Changing side chains on a minibinder for SlyA

The target was the transcriptional regulator SlyA: MCKEIESCCTPIAPPWEAPQVIPAQLRRVNNLIFRKIGQIARTNGVEAVTPMHGWIMEYLYRHSETPVFQRDIEREFSITRSTVTNILQLMERKGYITRRSVEQDARLKQLVLTEKGRQFHEDTMRALHQTDEYVASLLTEEENTELLRLLNKLYLGLK

The starting minibinder was: GFLDSFRRLRRSPDRDARAFLLYLMLTAGAVAAGDISDEEQGLSPADREAQRRMVAAYLELVEEIANSDDDDAQ

In silico complex, binder last:
Amino acid sequence: MCKEIESCCTPIAPPWEAPQVIPAQLRRVNNLIFRKIGQIARTNGVEAVTPMHGWIMEYLYRHSETPVFQRDIEREFSITRSTVTNILQLMERKGYITRRSVEQDARLKQLVLTEKGRQFHEDTMRALHQTDEYVASLLTEEENTELLRLLNKLYLGLK
Amino acid sequence: GFLDSFRRLRRSPDRDARAFLLYLMLTAGAVAAGDISDEEQGLSPADREAQRRMVAAYLELVEEIANSDDDDAQ
Repeated sequence: MCKEIESCCTPIAPPWEAPQVIPAQLRRVNNLIFRKIGQIARTNGVEAVTPMHGWIMEYLYRHSETPVFQRDIEREFSITRSTVTNILQLMERKGYITRRSVEQDARLKQLVLTEKGRQFHEDTMRALHQTDEYVASLLTEEENTELLRLLNKLYLGLK
Repeated sequence: GFLDSFRRLRRSPDRDARAFLLYLMLTAGAVAAGDISDEEQGLSPADREAQRRMVAAYLELVEEIANSDDDDAQ
């Protein structure tokens, strides 16, 4: 709550009044956007999958044309073998990935995104784009342009 | 590591890859700020190690962008 920004000699603003300082407003709006992403994702059927599962799905989605092995995940993200094994086992149990033998050596198991895993990733991307569109719809086109200009001005002054 | 993966996503011509990077960065930022807990994310102990590395890479990328002469930051 941003009420603490006002001076002690001023009555605490009613809940419907916004704090009058830019940093408080930016944090408040950003937190609401973050919560909106979660809301829209749940509407799209994107369940509680950790961000770690998300980046493994994205990696598999991006590399679907070549075999991907567990070692590739370990190297790409510099994560221990035991950690990757545990995450992959959970993703496999949930049906997002499967393991398939390579033609040349049945002991080698490539990681493959299942149809469920592919769909989950695509639904996540849709939720992110829907959130961008929803936020933009709250303002006019002119207001959106001006807000982006002002935010860039702040960025340049603060960097 | 995660940082190289983030760099590749940031430069991708694919709109979906860039949107995914933003999602990862929002999540990492919220975790680093203490705005969401491990329990709210449903993290297993194994996930916690990977997340710490992801958050560290997020902080490095933010510093890299802030120090860039190219004001292409999004």

Every structure and binding outcome described here came from computational prediction, and none was measured.

The first variant combined D16->I, in the binder's second helix, with L43->I, in a loop. Its complex with the target was predicted to be less tight than that of the starting design, which remained the incumbent, or best design so far. One change removed a negative charge and the other reshaped a hydrophobic side chain, but neither design had a reliable placement on the target, so contacts could not explain the drop.

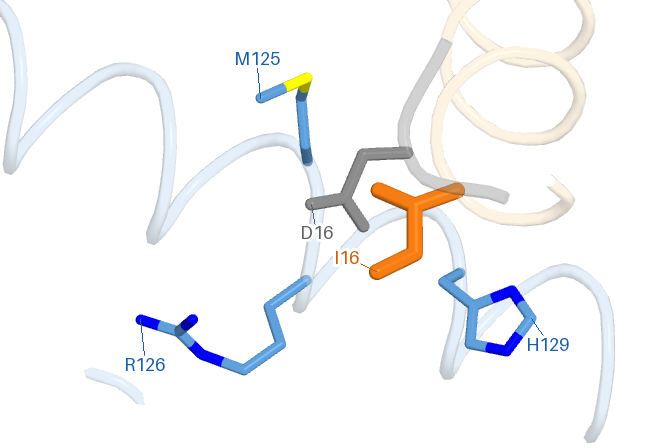
D16->I near target M125, R126 and H129, with the old binder laid onto the new pose, the old side chain gray, the new one orange and target residues blue. Throughout, dashed lines are the polar contacts of just the one model drawn; only those that persist from model to model count as bonds in the text.

Carrying Q51->I in its third helix, the binder formed a weaker predicted interaction than the incumbent. Trading a polar amide for a branched hydrocarbon left its position on the target unresolved, and the change was dropped.

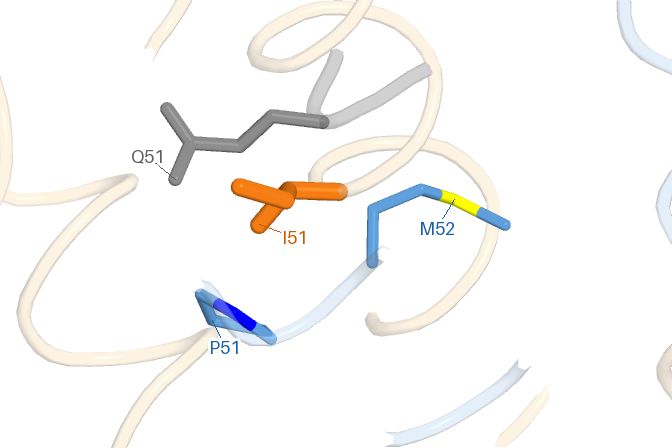
Q51->I beside target P51 and M52.

In models of the complex, a variant with the loop changes D35->E and D71->Y bound less favorably than the incumbent. One acid grew longer and another became aromatic, again with no trustworthy contacts to interpret. The starting design stayed.

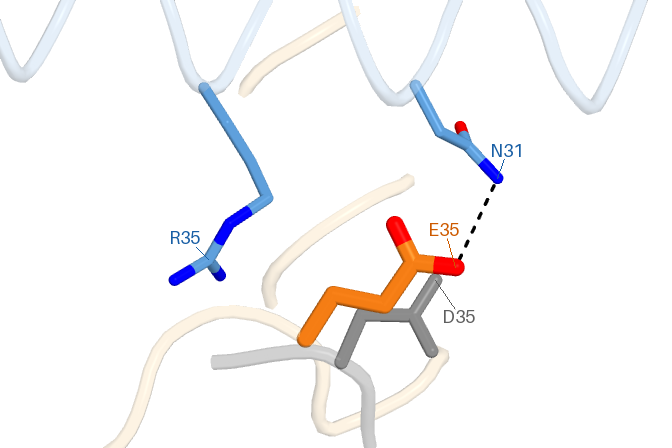
D35->E near target N31 and R35, with the old binder laid onto the new pose.

When S5->Q was made in the first helix, predicted binding went up sharply. The binder now took a well-defined position, with its Q5 lying against target W55 and F77 and hydrogen bonding to target E76. Glutamine reaches farther than serine, which probably let it cover those aromatic rings while offering its amide to the acid. This variant became the incumbent.

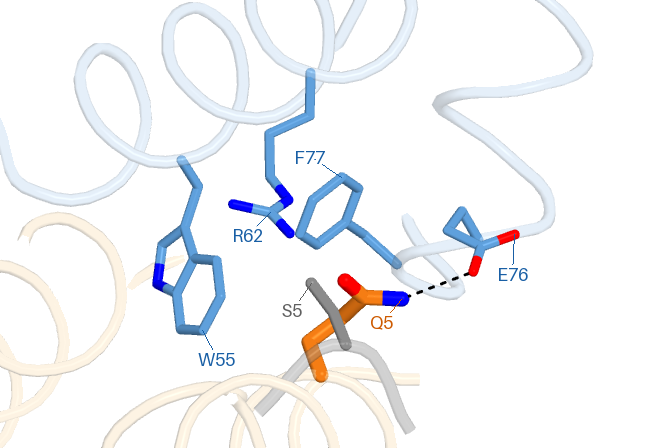
S5->Q among target W55, R62, E76 and F77.

With F20->K in the second helix, the binder was predicted to grip the target far worse. Binder F20 had rested against target G54, W55, E58 and M125, whereas the lysine variant had no dependable placement. Lysine might in principle pair with target E58, but this patch seemed to need a broad nonpolar surface. The phenylalanine was kept.

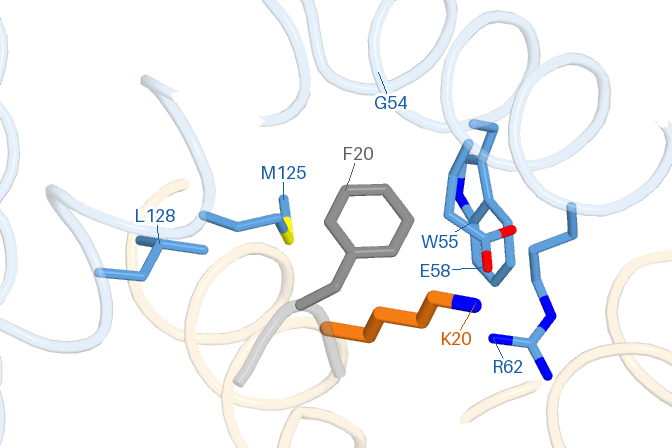
F20->K laid onto the earlier design's pose, near target G54, W55, E58 and M125.

The next variant paired F20->V with the loop change D35->E, and its modelled grip was far looser than the incumbent's. Beyond the contacts of its F20 ring, the incumbent had used D35 for a salt bridge to target R27 and a hydrogen bond to target N31. The variant could not be placed with confidence and was discarded. Valine, though hydrophobic, may have been too small to replace the ring, but the longer acid could also have contributed.

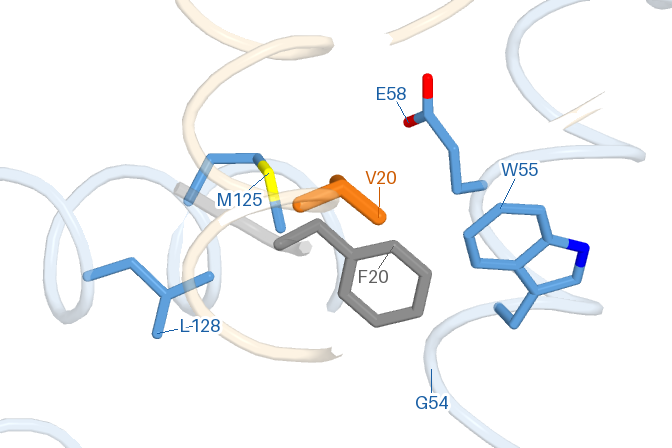
F20->V near target G54, W55, E58, M125 and L128.

The complex with the T27->V variant, altered in the second helix, was predicted to be tighter than the incumbent's. Binder T27 had touched target F34; valine kept that contact and also met target P51. Elsewhere, binder D47 gained a hydrogen bond to target H53. Valine has nearly the shape of threonine, with a methyl in place of the hydroxyl, so it probably suited these nonpolar neighbors better. The change joined S5->Q in a new incumbent.

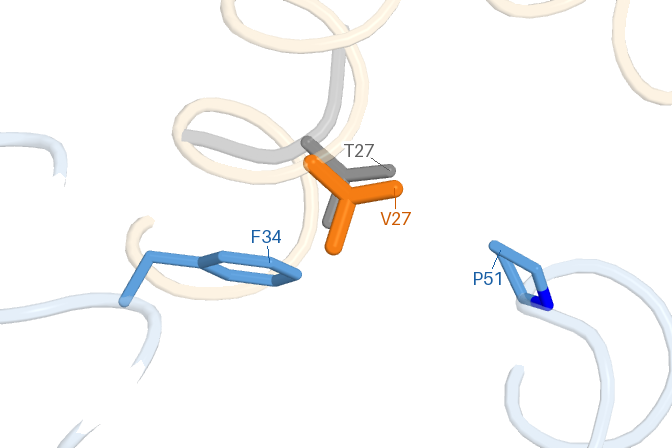
T27->V beside target F34 and P51.

Carrying A19->W in the second helix and D47->E in the third, the binder formed a far weaker predicted interaction. In the incumbent, A19 had sat against target L128, and D47 had hydrogen bonded to target T50 and H53. No clear arrangement emerged for the variant. Either the bulk of tryptophan or the extra length of glutamate could have disturbed the fit, and neither was kept.

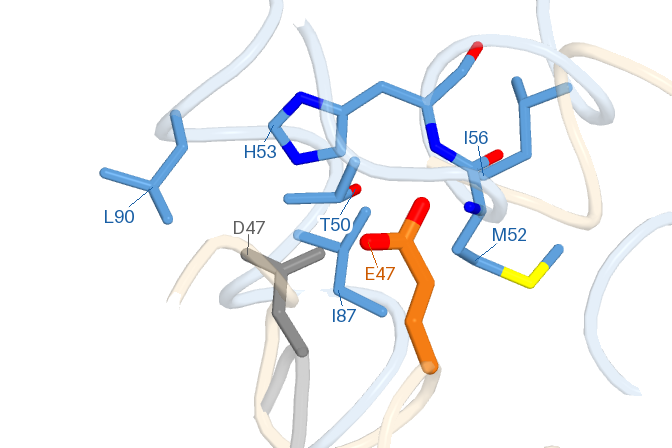
D47->E laid onto the earlier design's pose, near target T50, M52 and H53.

In the computed complex, the third-helix variant R53->Q bound about as favorably as the incumbent. Binder R53 had hydrogen bonded to the backbone of target S78, while glutamine only grazed target S78 and I79. Binder Q5 gained contact with target Y59 and binder L26 with target N30, but binder R15 lost its salt bridge to target E133. The gains and losses may have balanced, and the incumbent stayed.

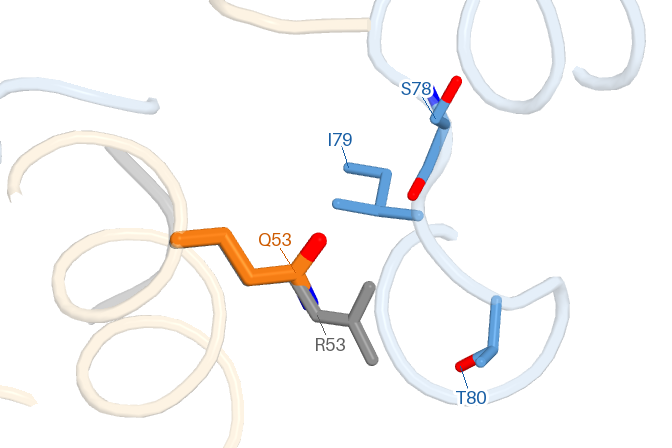
R53->Q near target S78, I79 and T80.

When S37->T was made in a loop, predicted binding stayed roughly put. Neither serine nor threonine held a lasting contact with the target there, so the added methyl probably had little to act on. The change was not carried forward.

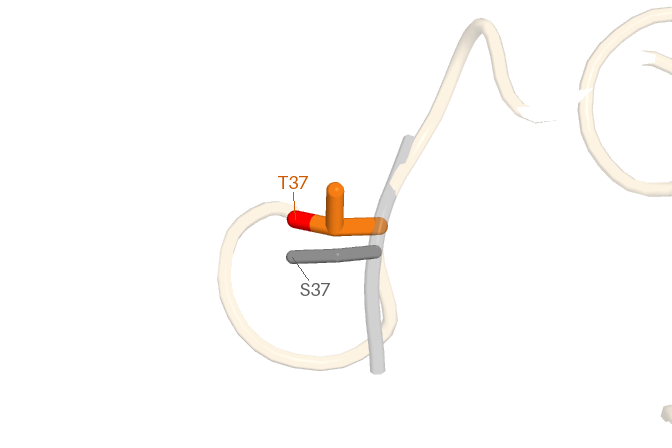
S37->T, with no target residue close enough to be drawn.

With A19->W in the second helix and L61->F in the third, the binder was expected to grip the target far worse. Binder A19 had touched target L128, while binder L61 had made no consistent contact with the target. With both enlarged, the binder's placement became uncertain, and the pair was set aside. Suspicion fell on the tryptophan, although this variant could not separate the two changes.

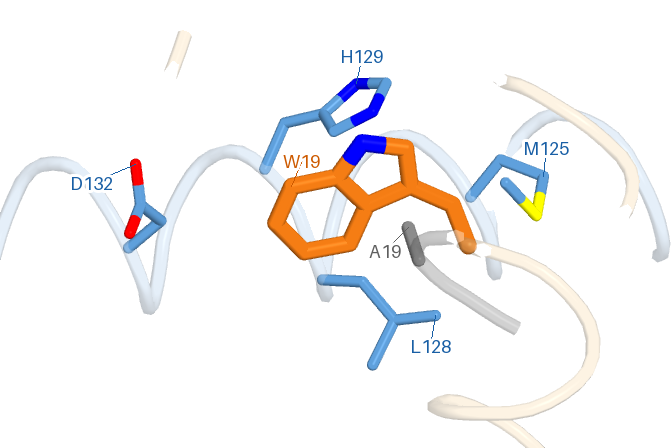
A19->W, in the variant also carrying L61->F, near target M125, L128, H129 and D132.

With A19->W alone, the variant's predicted grip was far looser than the incumbent's. Where binder A19 had fitted against target L128, there was apparently no room for a large double ring, and the model no longer settled on a placement. The tryptophan was thus enough to account for both earlier losses involving it, leaving the separate effects of D47->E and L61->F unknown. Alanine stayed.

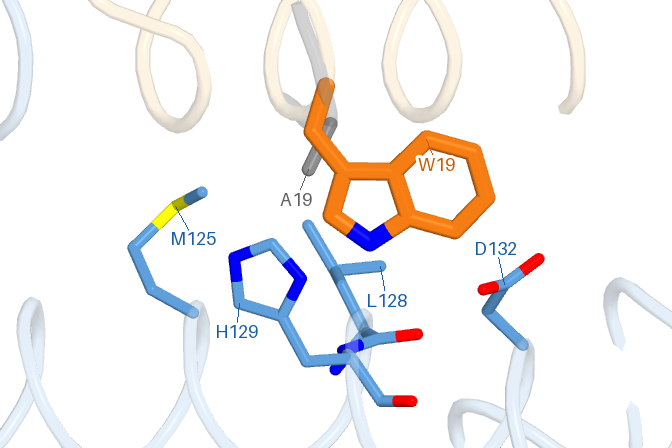
A19->W near target M125, L128, H129 and D132.

The complex with a variant combining F6->Y in the first helix and L22->R in the second was predicted to be tighter than the incumbent's. Binder Y6 leaned on target W55, as phenylalanine had. Binder L22 had lacked a regular partner on the target, but the long, positive arginine formed a salt bridge with target D132. Binder Q5 also gained contact with target Y59 and binder L26 with target N30 and F34, while binder R15 lost its bridge to target E133. The new charge pair was a plausible source of the gain, though neither change was tested alone. Both entered the incumbent.

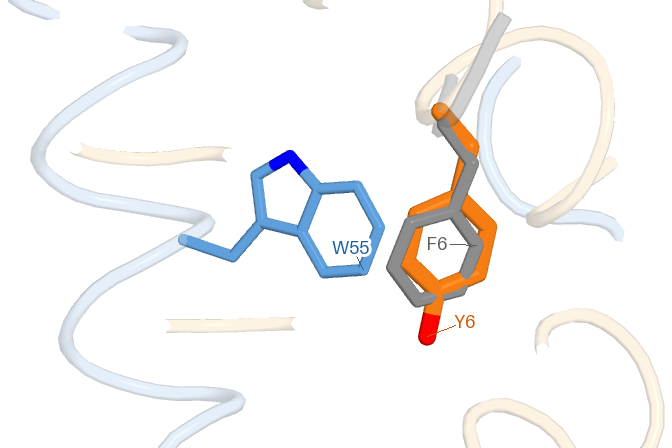
F6->Y beside target W55.

Carrying I36->L in a loop, the binder formed a weaker computed interaction than the incumbent. Both side chains touched target F34, but binder D47 lost its hydrogen bond to target H53, and binder M54 lost contact with target W55. Moving the side chain's branch point may have shifted the loop and the helix after it. Isoleucine was retained.

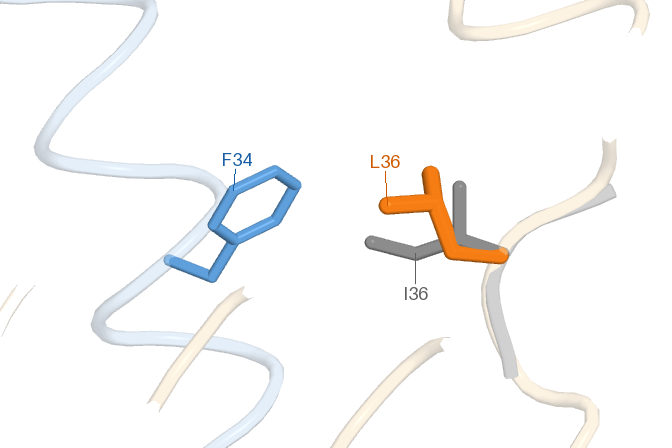
I36->L beside target F34.

In models of the complex, the first-helix variant F2->D bound far less favorably than the incumbent. Binder F2 had nestled among target M52, W55, F77 and I79, of which aspartate reached only W55 and F77. Binder A19, Y23 and A46 also lost contact with target L128, F34 and I87, respectively. Binder V27 regained contact with target P51 and binder E49 hydrogen bonded to target T83, evidently without compensating. A short, charged side chain was probably costly to bury in this hydrophobic patch, and the change was rejected.

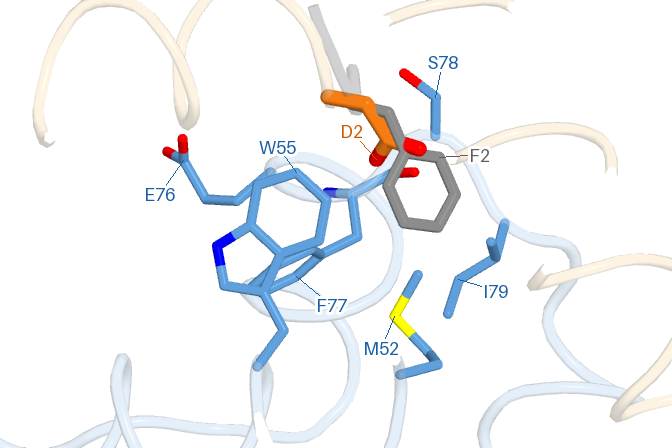
F2->D among target M52, W55, F77 and I79.

When G1->Y was made at the binder's amino terminus, predicted binding went down steeply. The backbone of binder G1 had hydrogen bonded to target S78 and to the backbone of target E76, whereas the tyrosine variant found no convincing position. Glycine's small size and flexibility may have allowed that close approach, and it was kept.

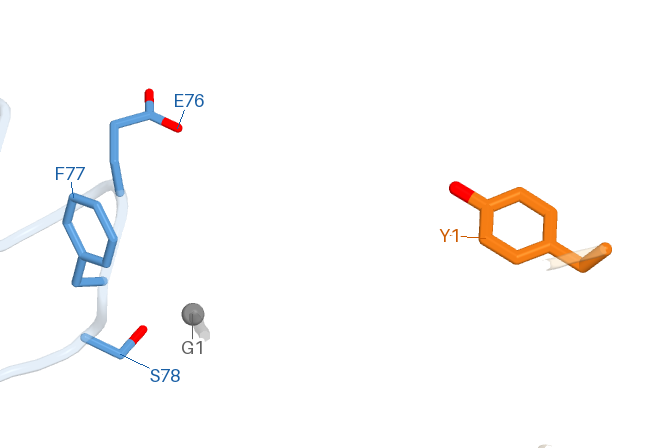
G1->Y laid onto the earlier design's pose, near target E76, F77 and S78.

The best design overall carried S5->Q, F6->Y, L22->R and T27->V. It had a confidently modelled interface and was predicted to bind far better than the starting design.

Its sequence was: GFLDQYRRLRRSPDRDARAFLRYLMLVAGAVAAGDISDEEQGLSPADREAQRRMVAAYLELVEEIANSDDDDAQ

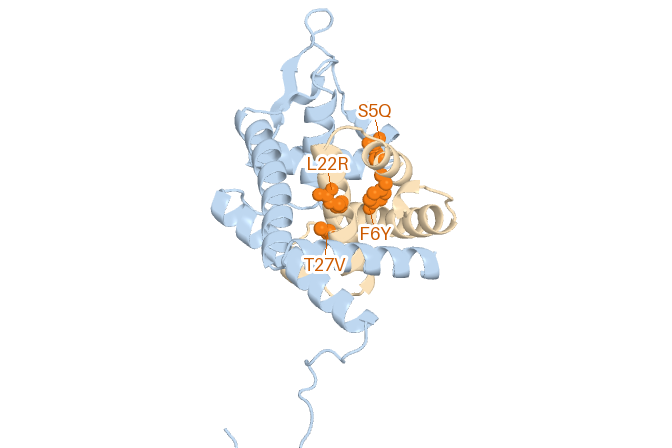
The whole final complex, with the target pale blue, the binder pale orange and the side chains that differ from the start as orange spheres.

The predictions favored a binder that covered the surface around target W55 with aromatic and hydrophobic side chains. Binder F2, Y6 and F20 all met that tryptophan, supported by binder L9, L24 and M54. Glutamine at binder position 5 combined packing there with a hydrogen bond to target E76, and brought the largest predicted gain. A second nonpolar patch, around target F34, was covered by binder Y23, L26, V27 and I36, with valine preferred to threonine at 27 and isoleucine to leucine at 36.

Around these patches, the favored design matched charges, pairing binder R8, D14, R22 and D35 with target E58, R62, D132 and R27, respectively, while binder D47 hydrogen bonded to target T50 and H53. None of these polar positions was changed in isolation, so their individual worth remained uncertain.

Where the chains came close, the predictions favored staying small, with glycine at binder position 1 and alanine at 19. They argued against bulky rings at those positions and against replacing binder F2 with an acid or binder F20 with lysine, while the modest changes tried at binder positions 37 and 53 made little difference.